Nanobody substitutions against a bacterial acylphosphatase

The nanobody covers one flank of a bacterial acylphosphatase: an exposed helix, the loop that follows it, and the neighbouring strands. Its CDR3 lies across the helix, while framework residues meet the loop. All structures and outcomes here are computed predictions, not measurements, and real binding may differ.

Target sequence: MSRVKLRIRGRVQGVGFRHFARLEAEKYGLVGHTKNRIDGSVEIEVQGDKTSIQSFIGAMHIGPGYAEVGSVEITEIEENPYEKTFRVIF

Starting binder: QVQLQESGGGLVQPGGSLRLSCAASGSIFSNSIMGWYRQTPGNQRELVATIKNDGSKNYADSLKGRFTISRENAENTVYLQMNSLKPEDTAIYYCKYILIPSYLESAPYWGQGTQVTVSS

Backbone model:
Amino acid sequence: MSRVKLRIRGRVQGVGFRHFARLEAEKYGLVGHTKNRIDGSVEIEVQGDKTSIQSFIGAMHIGPGYAEVGSVEITEIEENPYEKTFRVIF
Amino acid sequence: QVQLQESGGGLVQPGGSLRLSCAASGSIFSNSIMGWYRQTPGNQRELVATIKNDGSKNYADSLKGRFTISRENAENTVYLQMNSLKPEDTAIYYCKYILIPSYLESAPYWGQGTQVTVSS
Repeated sequence: MSRVKLRIRGRVQGVGFRHFARLEAEKYGLVGHTKNRIDGSVEIEVQGDKTSIQSFIGAMHIGPGYAEVGSVEITEIEENPYEKTFRVIF
Repeated sequence: QVQLQESGGGLVQPGGSLRLSCAASGSIFSNSIMGWYRQTPGNQRELVATIKNDGSKNYADSLKGRFTISRENAENTVYLQMNSLKPEDTAIYYCKYILIPSYLESAPYWGQGTQVTVSS
């Protein structure tokens, strides 16, 4: 089990990105959260098995239909063993 | 570094077909996603289709049934077969290659695009 923080830059706000991220996280059995940042980026913390995280990162580079992802920065962070869901934070 | 070379665009009549191809070279990894995006005049770039190494595919809902993505892993090449073309398919089509060597590393690459024009 691992946890990563993603910082996603590009045309990624106002395009349904956080909803897309929640659906992908649920598909891969990942927990965590996603939120928009003031600088226009999307921040995601995602936790689960390394292969599932890798698949999720692939989906984040694609995004929903009108998103245009420029970069995905990845940082490994401390796990939270009590987290049970993936949430969108507004 | 990854270099992408698109080809197969051009002018075609409504109802016609084109096959786009995109060859990837350079620092190629087996764990990758290849795909196609397009930008129609006056609009934002949009997803067309993607394909993973294992052959699993994803299509934009509006394009299902007319376009087929395929991948030849031995040549690191992705194809887009476009059938029953309509004037609204006129766009610059861009290849995208996504390298994902681990859960801690990823890098996207874009081609320079190929023009598809559907006009009577």

Numbering is sequential along each chain and follows no antibody scheme. Substitutions are always in the binder, and each variant is built on the best design so far, the incumbent.

Variant 1. Y103P and P108I alter CDR3. Y103 packs against target S2, V4, K50, I53 and E76, also hydrogen-bonding to E76, while P108 rests on target H61. The variant is predicted to perform far worse than the incumbent. I108 adds contact with target V69, but P103 only grazes the surface. Losing the tyrosine's broad footprint is a likely cost, though either substitution could contribute.

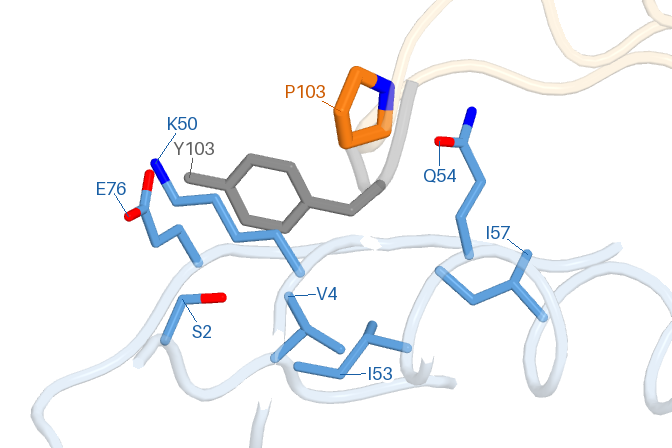
Y103P near target V4, K50, I53 and E76, with the old side chain gray, the new one orange and target residues blue. In every panel, a dashed line is a polar contact in that particular model; the text follows the consensus of the predictions, so the two can differ.

Variant 2. L99S changes a CDR3 residue with no lasting contact. I100L changes its neighbour, which packs against target Q54 and G58 and makes a backbone hydrogen bond to Q54. The pair yields a firmer predicted grip and is carried forward. L100 keeps the bond and now packs against target I57 and G58, while S99 stays uninvolved. Leucine's branch, farther from the backbone, may suit this hydrophobic patch.

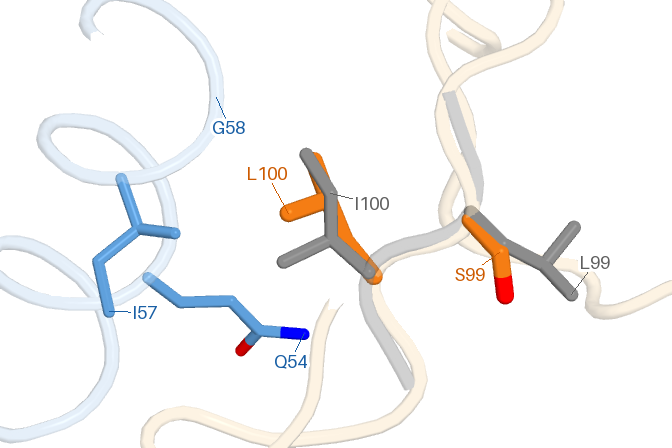
I100L and L99S beside target Q54, I57 and G58.

Variant 3. I98D replaces a CDR3 side chain lying against target H61, and Y103F removes the hydroxyl from the tyrosine bonded to target E76. Modelled binding deteriorates sharply. The model finds no reliable placement for the binder. A charge at a packing position and the missing hydroxyl are both plausible causes.

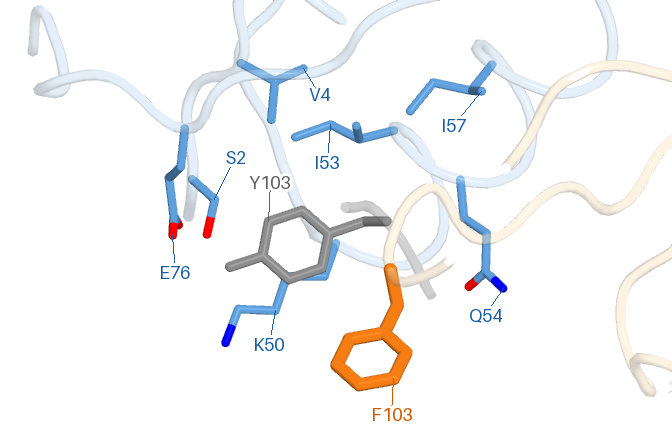
Y103F, overlaid on the earlier pose, near target V4, I53 and E76.

Variant 4. L100W enlarges the residue on target I57 and G58, and P101I replaces a proline that brushes target Q54. Predicted performance falls well below the incumbent's. W100 still packs on the helix, but Y103 loses target S2, V4 and I53, while L104 moves onto target V4 and I74. Added bulk or the loss of proline's rigidity may rearrange CDR3.

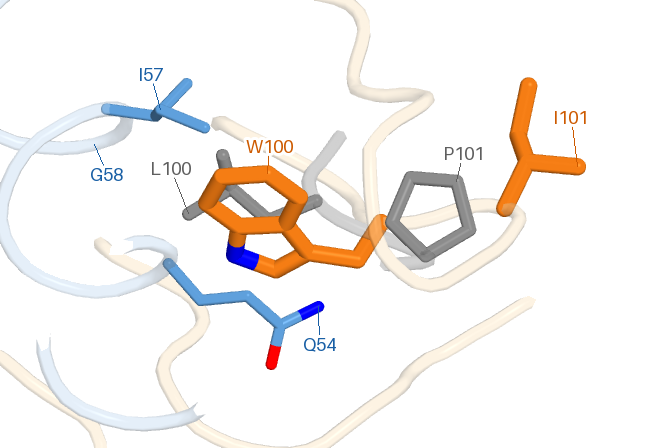
L100W and P101I beside target Q54, I57 and G58.

Variant 5. K52F removes a CDR2 hydrogen bond to target Y28, and P108A trims the residue on target H61. The computed grip is about as firm as before, and the incumbent stays. F52 packs against target A59, and A108 still meets H61. New hydrogen bonds, from binder N31 to target Q54 and binder N53 to target S55, may offset the losses.

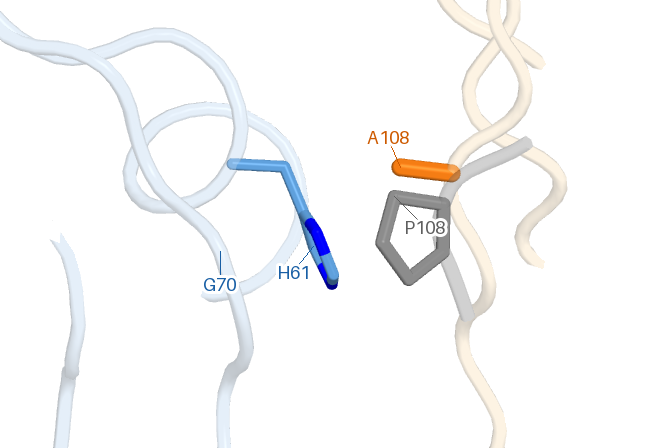
P108A near target H61 and G70.

Variant 6. K52R and N58R place two arginines in CDR2, where K52 bonds to target Y28 and N58 has no stable contact. Predicted binding improves, and this becomes the incumbent. R52 keeps the Y28 bond and adds one to the backbone of target S55. R58 packs against target F20 and bonds to the backbone of target G63. Arginine's reach and multiple donors probably suit these backbone carbonyls.

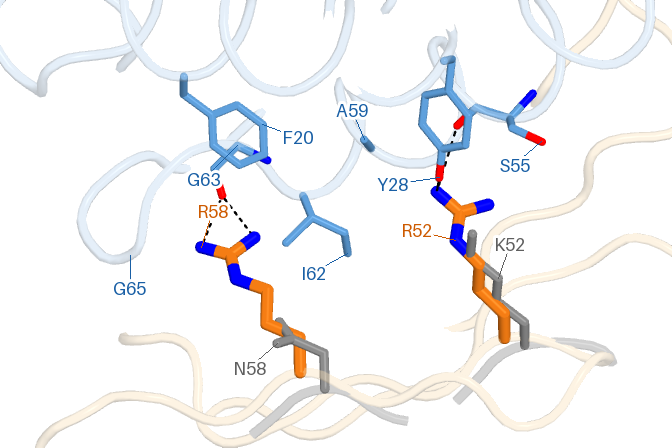
K52R and N58R among target F20, Y28, S55 and G63.

Variant 7. N31D, R58K, Y103R and S106D span all three CDRs. N31 skims target Q54, R58 meets target F20 and G63, Y103 covers the patch around target V4, and S106 bonds to target H61. Against the target, the variant is expected to perform much worse. Its placement is uncertain, and with three contacting side chains changed, the loss cannot be assigned to one.

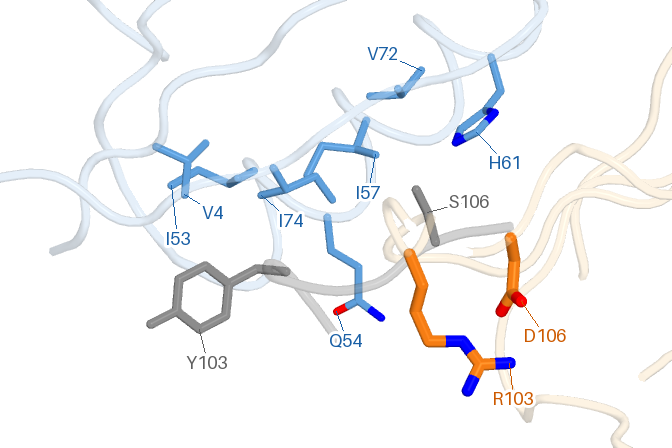
Y103R and S106D, overlaid on the earlier pose, near target V4, I53 and H61.

Variant 8. R52I replaces the arginine bonded to target Y28 and S55, and P108L enlarges the residue on target H61. The result is a far looser predicted grip. I52 makes no lasting contact. L108 reaches target V69, but binder S106 stops packing on H61 and L100 leaves target I57. The lost bonds may matter, as may crowding at 108.

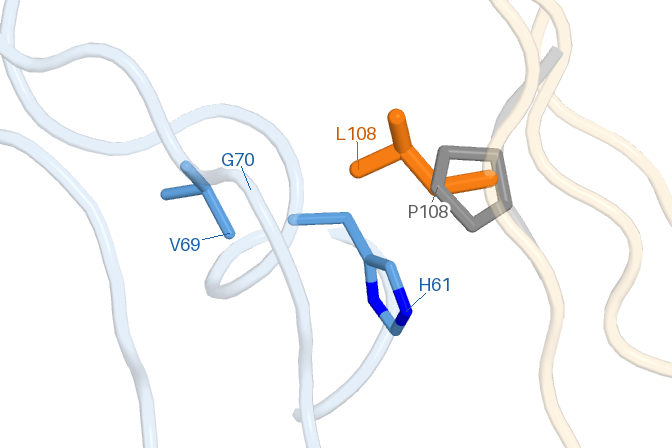
P108L near target H61, V69 and G70.

Variant 9. T50Q lengthens a CDR2 residue packed against target I62, and E105R reverses a CDR3 charge lying lightly on target I74. Computed binding deteriorates greatly. No dependable pose emerges. Glutamine may be too long and polar beside I62, although the charge reversal could equally be responsible.

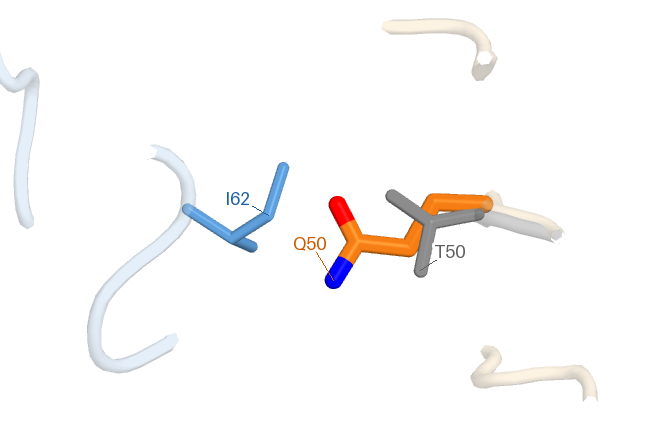
T50Q, overlaid on the earlier pose, beside target I62.

Variant 10. S102Q, Y103F, L104I and S106G rework CDR3. S102 grazes target Q54, Y103 and L104 meet target E76, and S106 bonds to target H61. The variant is predicted to perform far below the incumbent. The model cannot settle on a complex. Two hydrogen-bonding hydroxyls disappear together, and glycine may also loosen the loop.

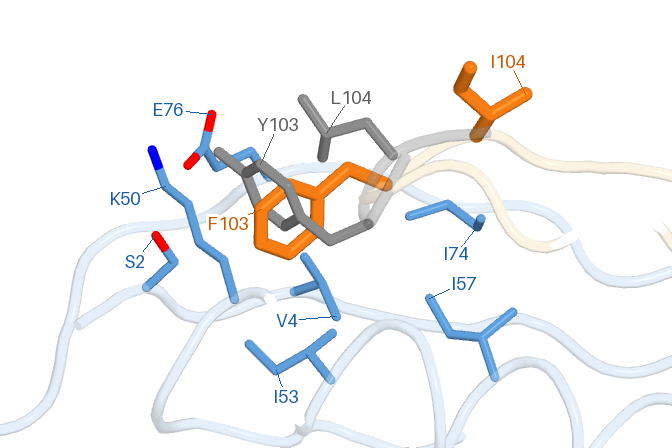
Y103F and L104I, overlaid on the earlier pose, near target V4, I74 and E76.

Variant 11. L100D and P108E put acids at the positions packed against target I57 and G58, and against target H61, respectively. The expected grip is much weaker. The binding geometry is unresolved. Carboxylates are costly to strip of water, which probably makes them poor replacements at these nonpolar contacts.

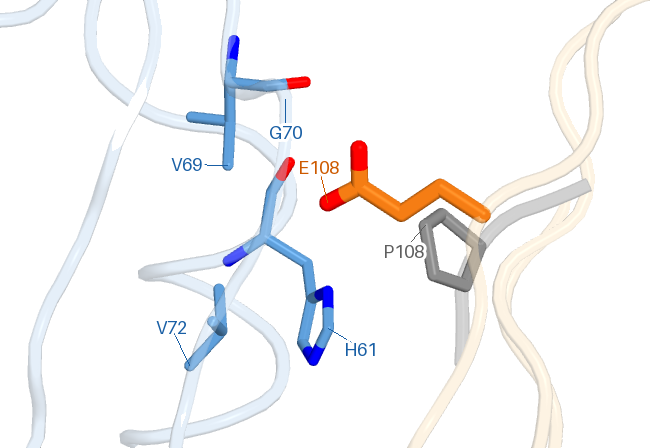
P108E near target H61, V69 and V72.

Variant 12. N31R and I33P alter CDR1, while S102I and L104V alter CDR3. N31 and S102 lightly touch target Q54, I33 packs against target G58, and L104 against target E76. Predicted binding drops steeply. With no trustworthy pose, contacts offer no explanation, though proline could distort the backbone at 33.

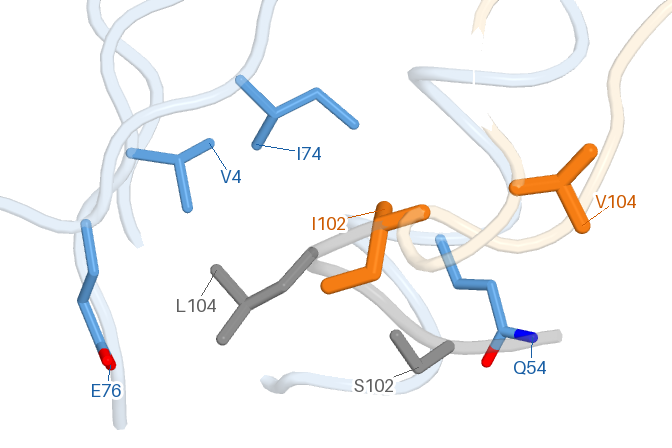
S102I and L104V, overlaid on the earlier pose, near target Q54, I74 and E76.

Variant 13. I33V, R52S, R58L and K96L change the residue on target G58, both CDR2 arginines, and the CDR3 lysine bonded to the backbone of target H61. Modelled performance is far poorer than the incumbent's. The binder has no well-defined position. Removing three long donors to the target backbone is a plausible cause.

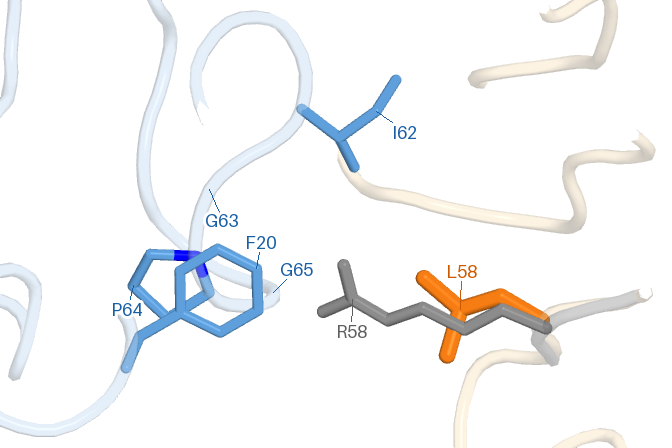
R58L, overlaid on the earlier pose, near target F20, I62 and G63.

Variant 14. S32N and N53S change CDR1 and CDR2 residues with no steady contact. S102N changes one skimming target Q54, and P108A the one on target H61. Together they yield a firmer predicted grip, and all four are kept. N32 and S53 remain off the target, N102 and A108 touch it only lightly, and binder R45 gains packing on target E68. These small shifts do not clearly explain the gain.

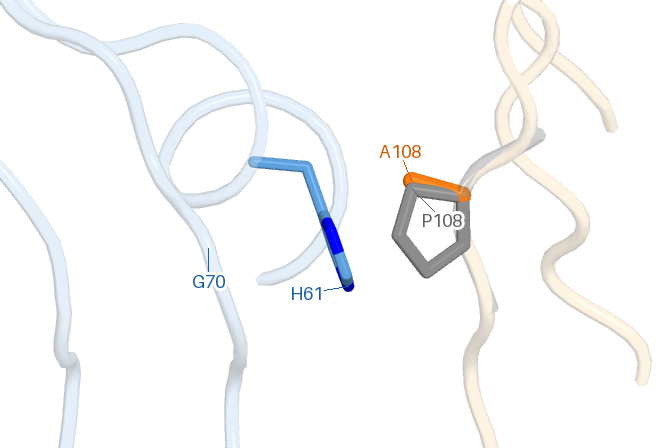
P108A beside target H61 and G70.

Variant 15. N102S, Y103K, L104P and E105F rewrite a stretch of CDR3, in which Y103 and L104 pack against the target while N102 and E105 just graze it. Computed binding deteriorates markedly. P104 still meets target E76, but K103 only brushes target Q54, forming no salt bridge with E76. S102 and F105 contribute little contact. The vacated tyrosine site is the likeliest cost.

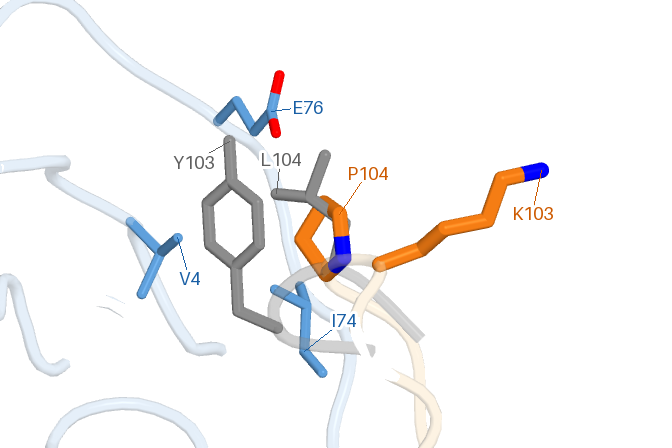
Y103K and L104P near target V4, I74 and E76, with the old binder overlaid on the new pose.

Variant 16. R58Y replaces the arginine on target F20 and G63. N102F, Y103L and L104G alter the stretch facing target Q54, V4 and E76. The variant is predicted to perform much worse than the incumbent. The pose shifts: F102 takes over much of the tyrosine's patch, L103 moves toward target I74, and G104 pairs with that residue's backbone. Y58 finds no partner and R52 loses both hydrogen bonds, so the new CDR3 fit may come at CDR2's expense.

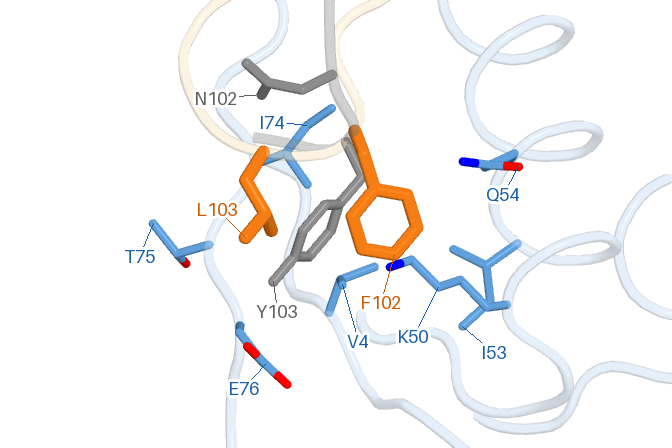
Y103L and N102F near target V4, I53, I74 and E76, with the old binder overlaid on the new pose.

Variant 17. T50V changes the threonine on target I62, and S106D the serine bonded to target H61. The predicted grip is far less firm. Both contacts survive, but D106 now packs against target I57, which binder L100 loses, and binder I33 leaves target I62. A carboxylate intruding on a hydrophobic patch may be the penalty, though T50V is not tested alone.

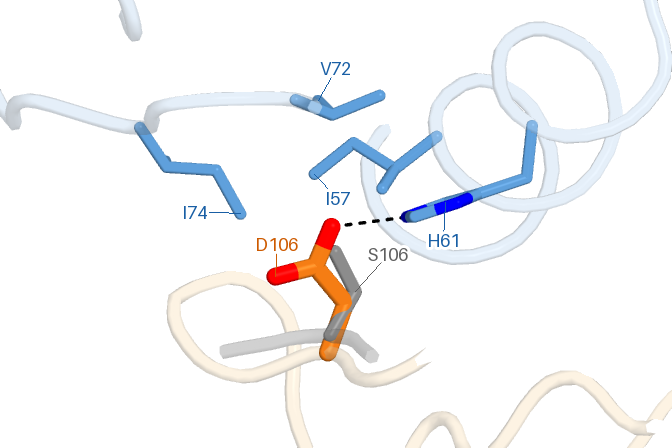
S106D among target I57, H61, V72 and I74.

Variant 18. N102S shortens the residue skimming target Q54, and L104A the one packed against target E76. Expected binding deteriorates sharply. S102 gains a backbone hydrogen bond to Q54, but A104 makes only glancing contacts and L100 again loses target I57. Since earlier incumbents carry S102, the loss of leucine's bulk is the stronger suspect.

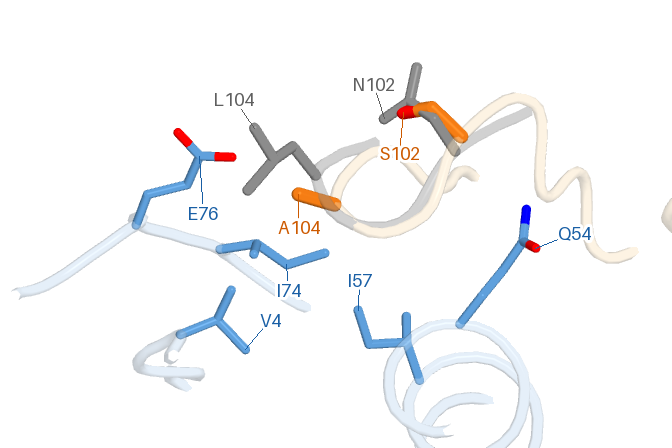
L104A and N102S near target Q54, I57, I74 and E76.

The best design is variant 14, which carries S32N, K52R, N53S, N58R, L99S, I100L, S102N and P108A. It has a confidently modelled interface and is predicted to bind far better than the starting nanobody.

Final binder: QVQLQESGGGLVQPGGSLRLSCAASGSIFSNNIMGWYRQTPGNQRELVATIRSDGSKRYADSLKGRFTISRENAENTVYLQMNSLKPEDTAIYYCKYISLPNYLESAAYWGQGTQVTVSS

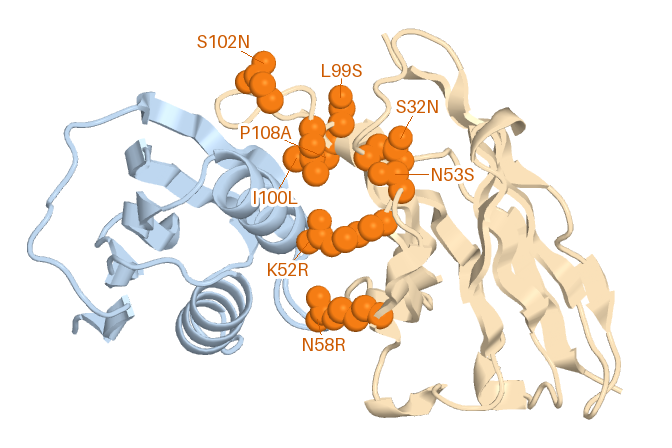
The final complex, with the target pale blue, the binder pale orange and side chains that differ from the start as orange spheres.

The predictions favor a binder that packs nonpolar side chains along the target's helix: L100 on target I57 and G58, and I33, I98 and the small T50 around target I62. They favor tyrosine at 103, covering target V4, K50 and I53 and bonding to E76, with leucine beside it at 104. Long donors at binder 52, 58 and 96 reach the target backbone, and the small S106 bonds to target H61. Framework residues 44 to 47, never varied, meet target R11, G65, Y66 and E68.

The changes to avoid appear to be acids at binder 98, 100, 106 and 108, large side chains at 108, tryptophan at 100, and replacement of Y103 or L104. Every variant combines substitutions, so these preferences for individual positions remain inferences.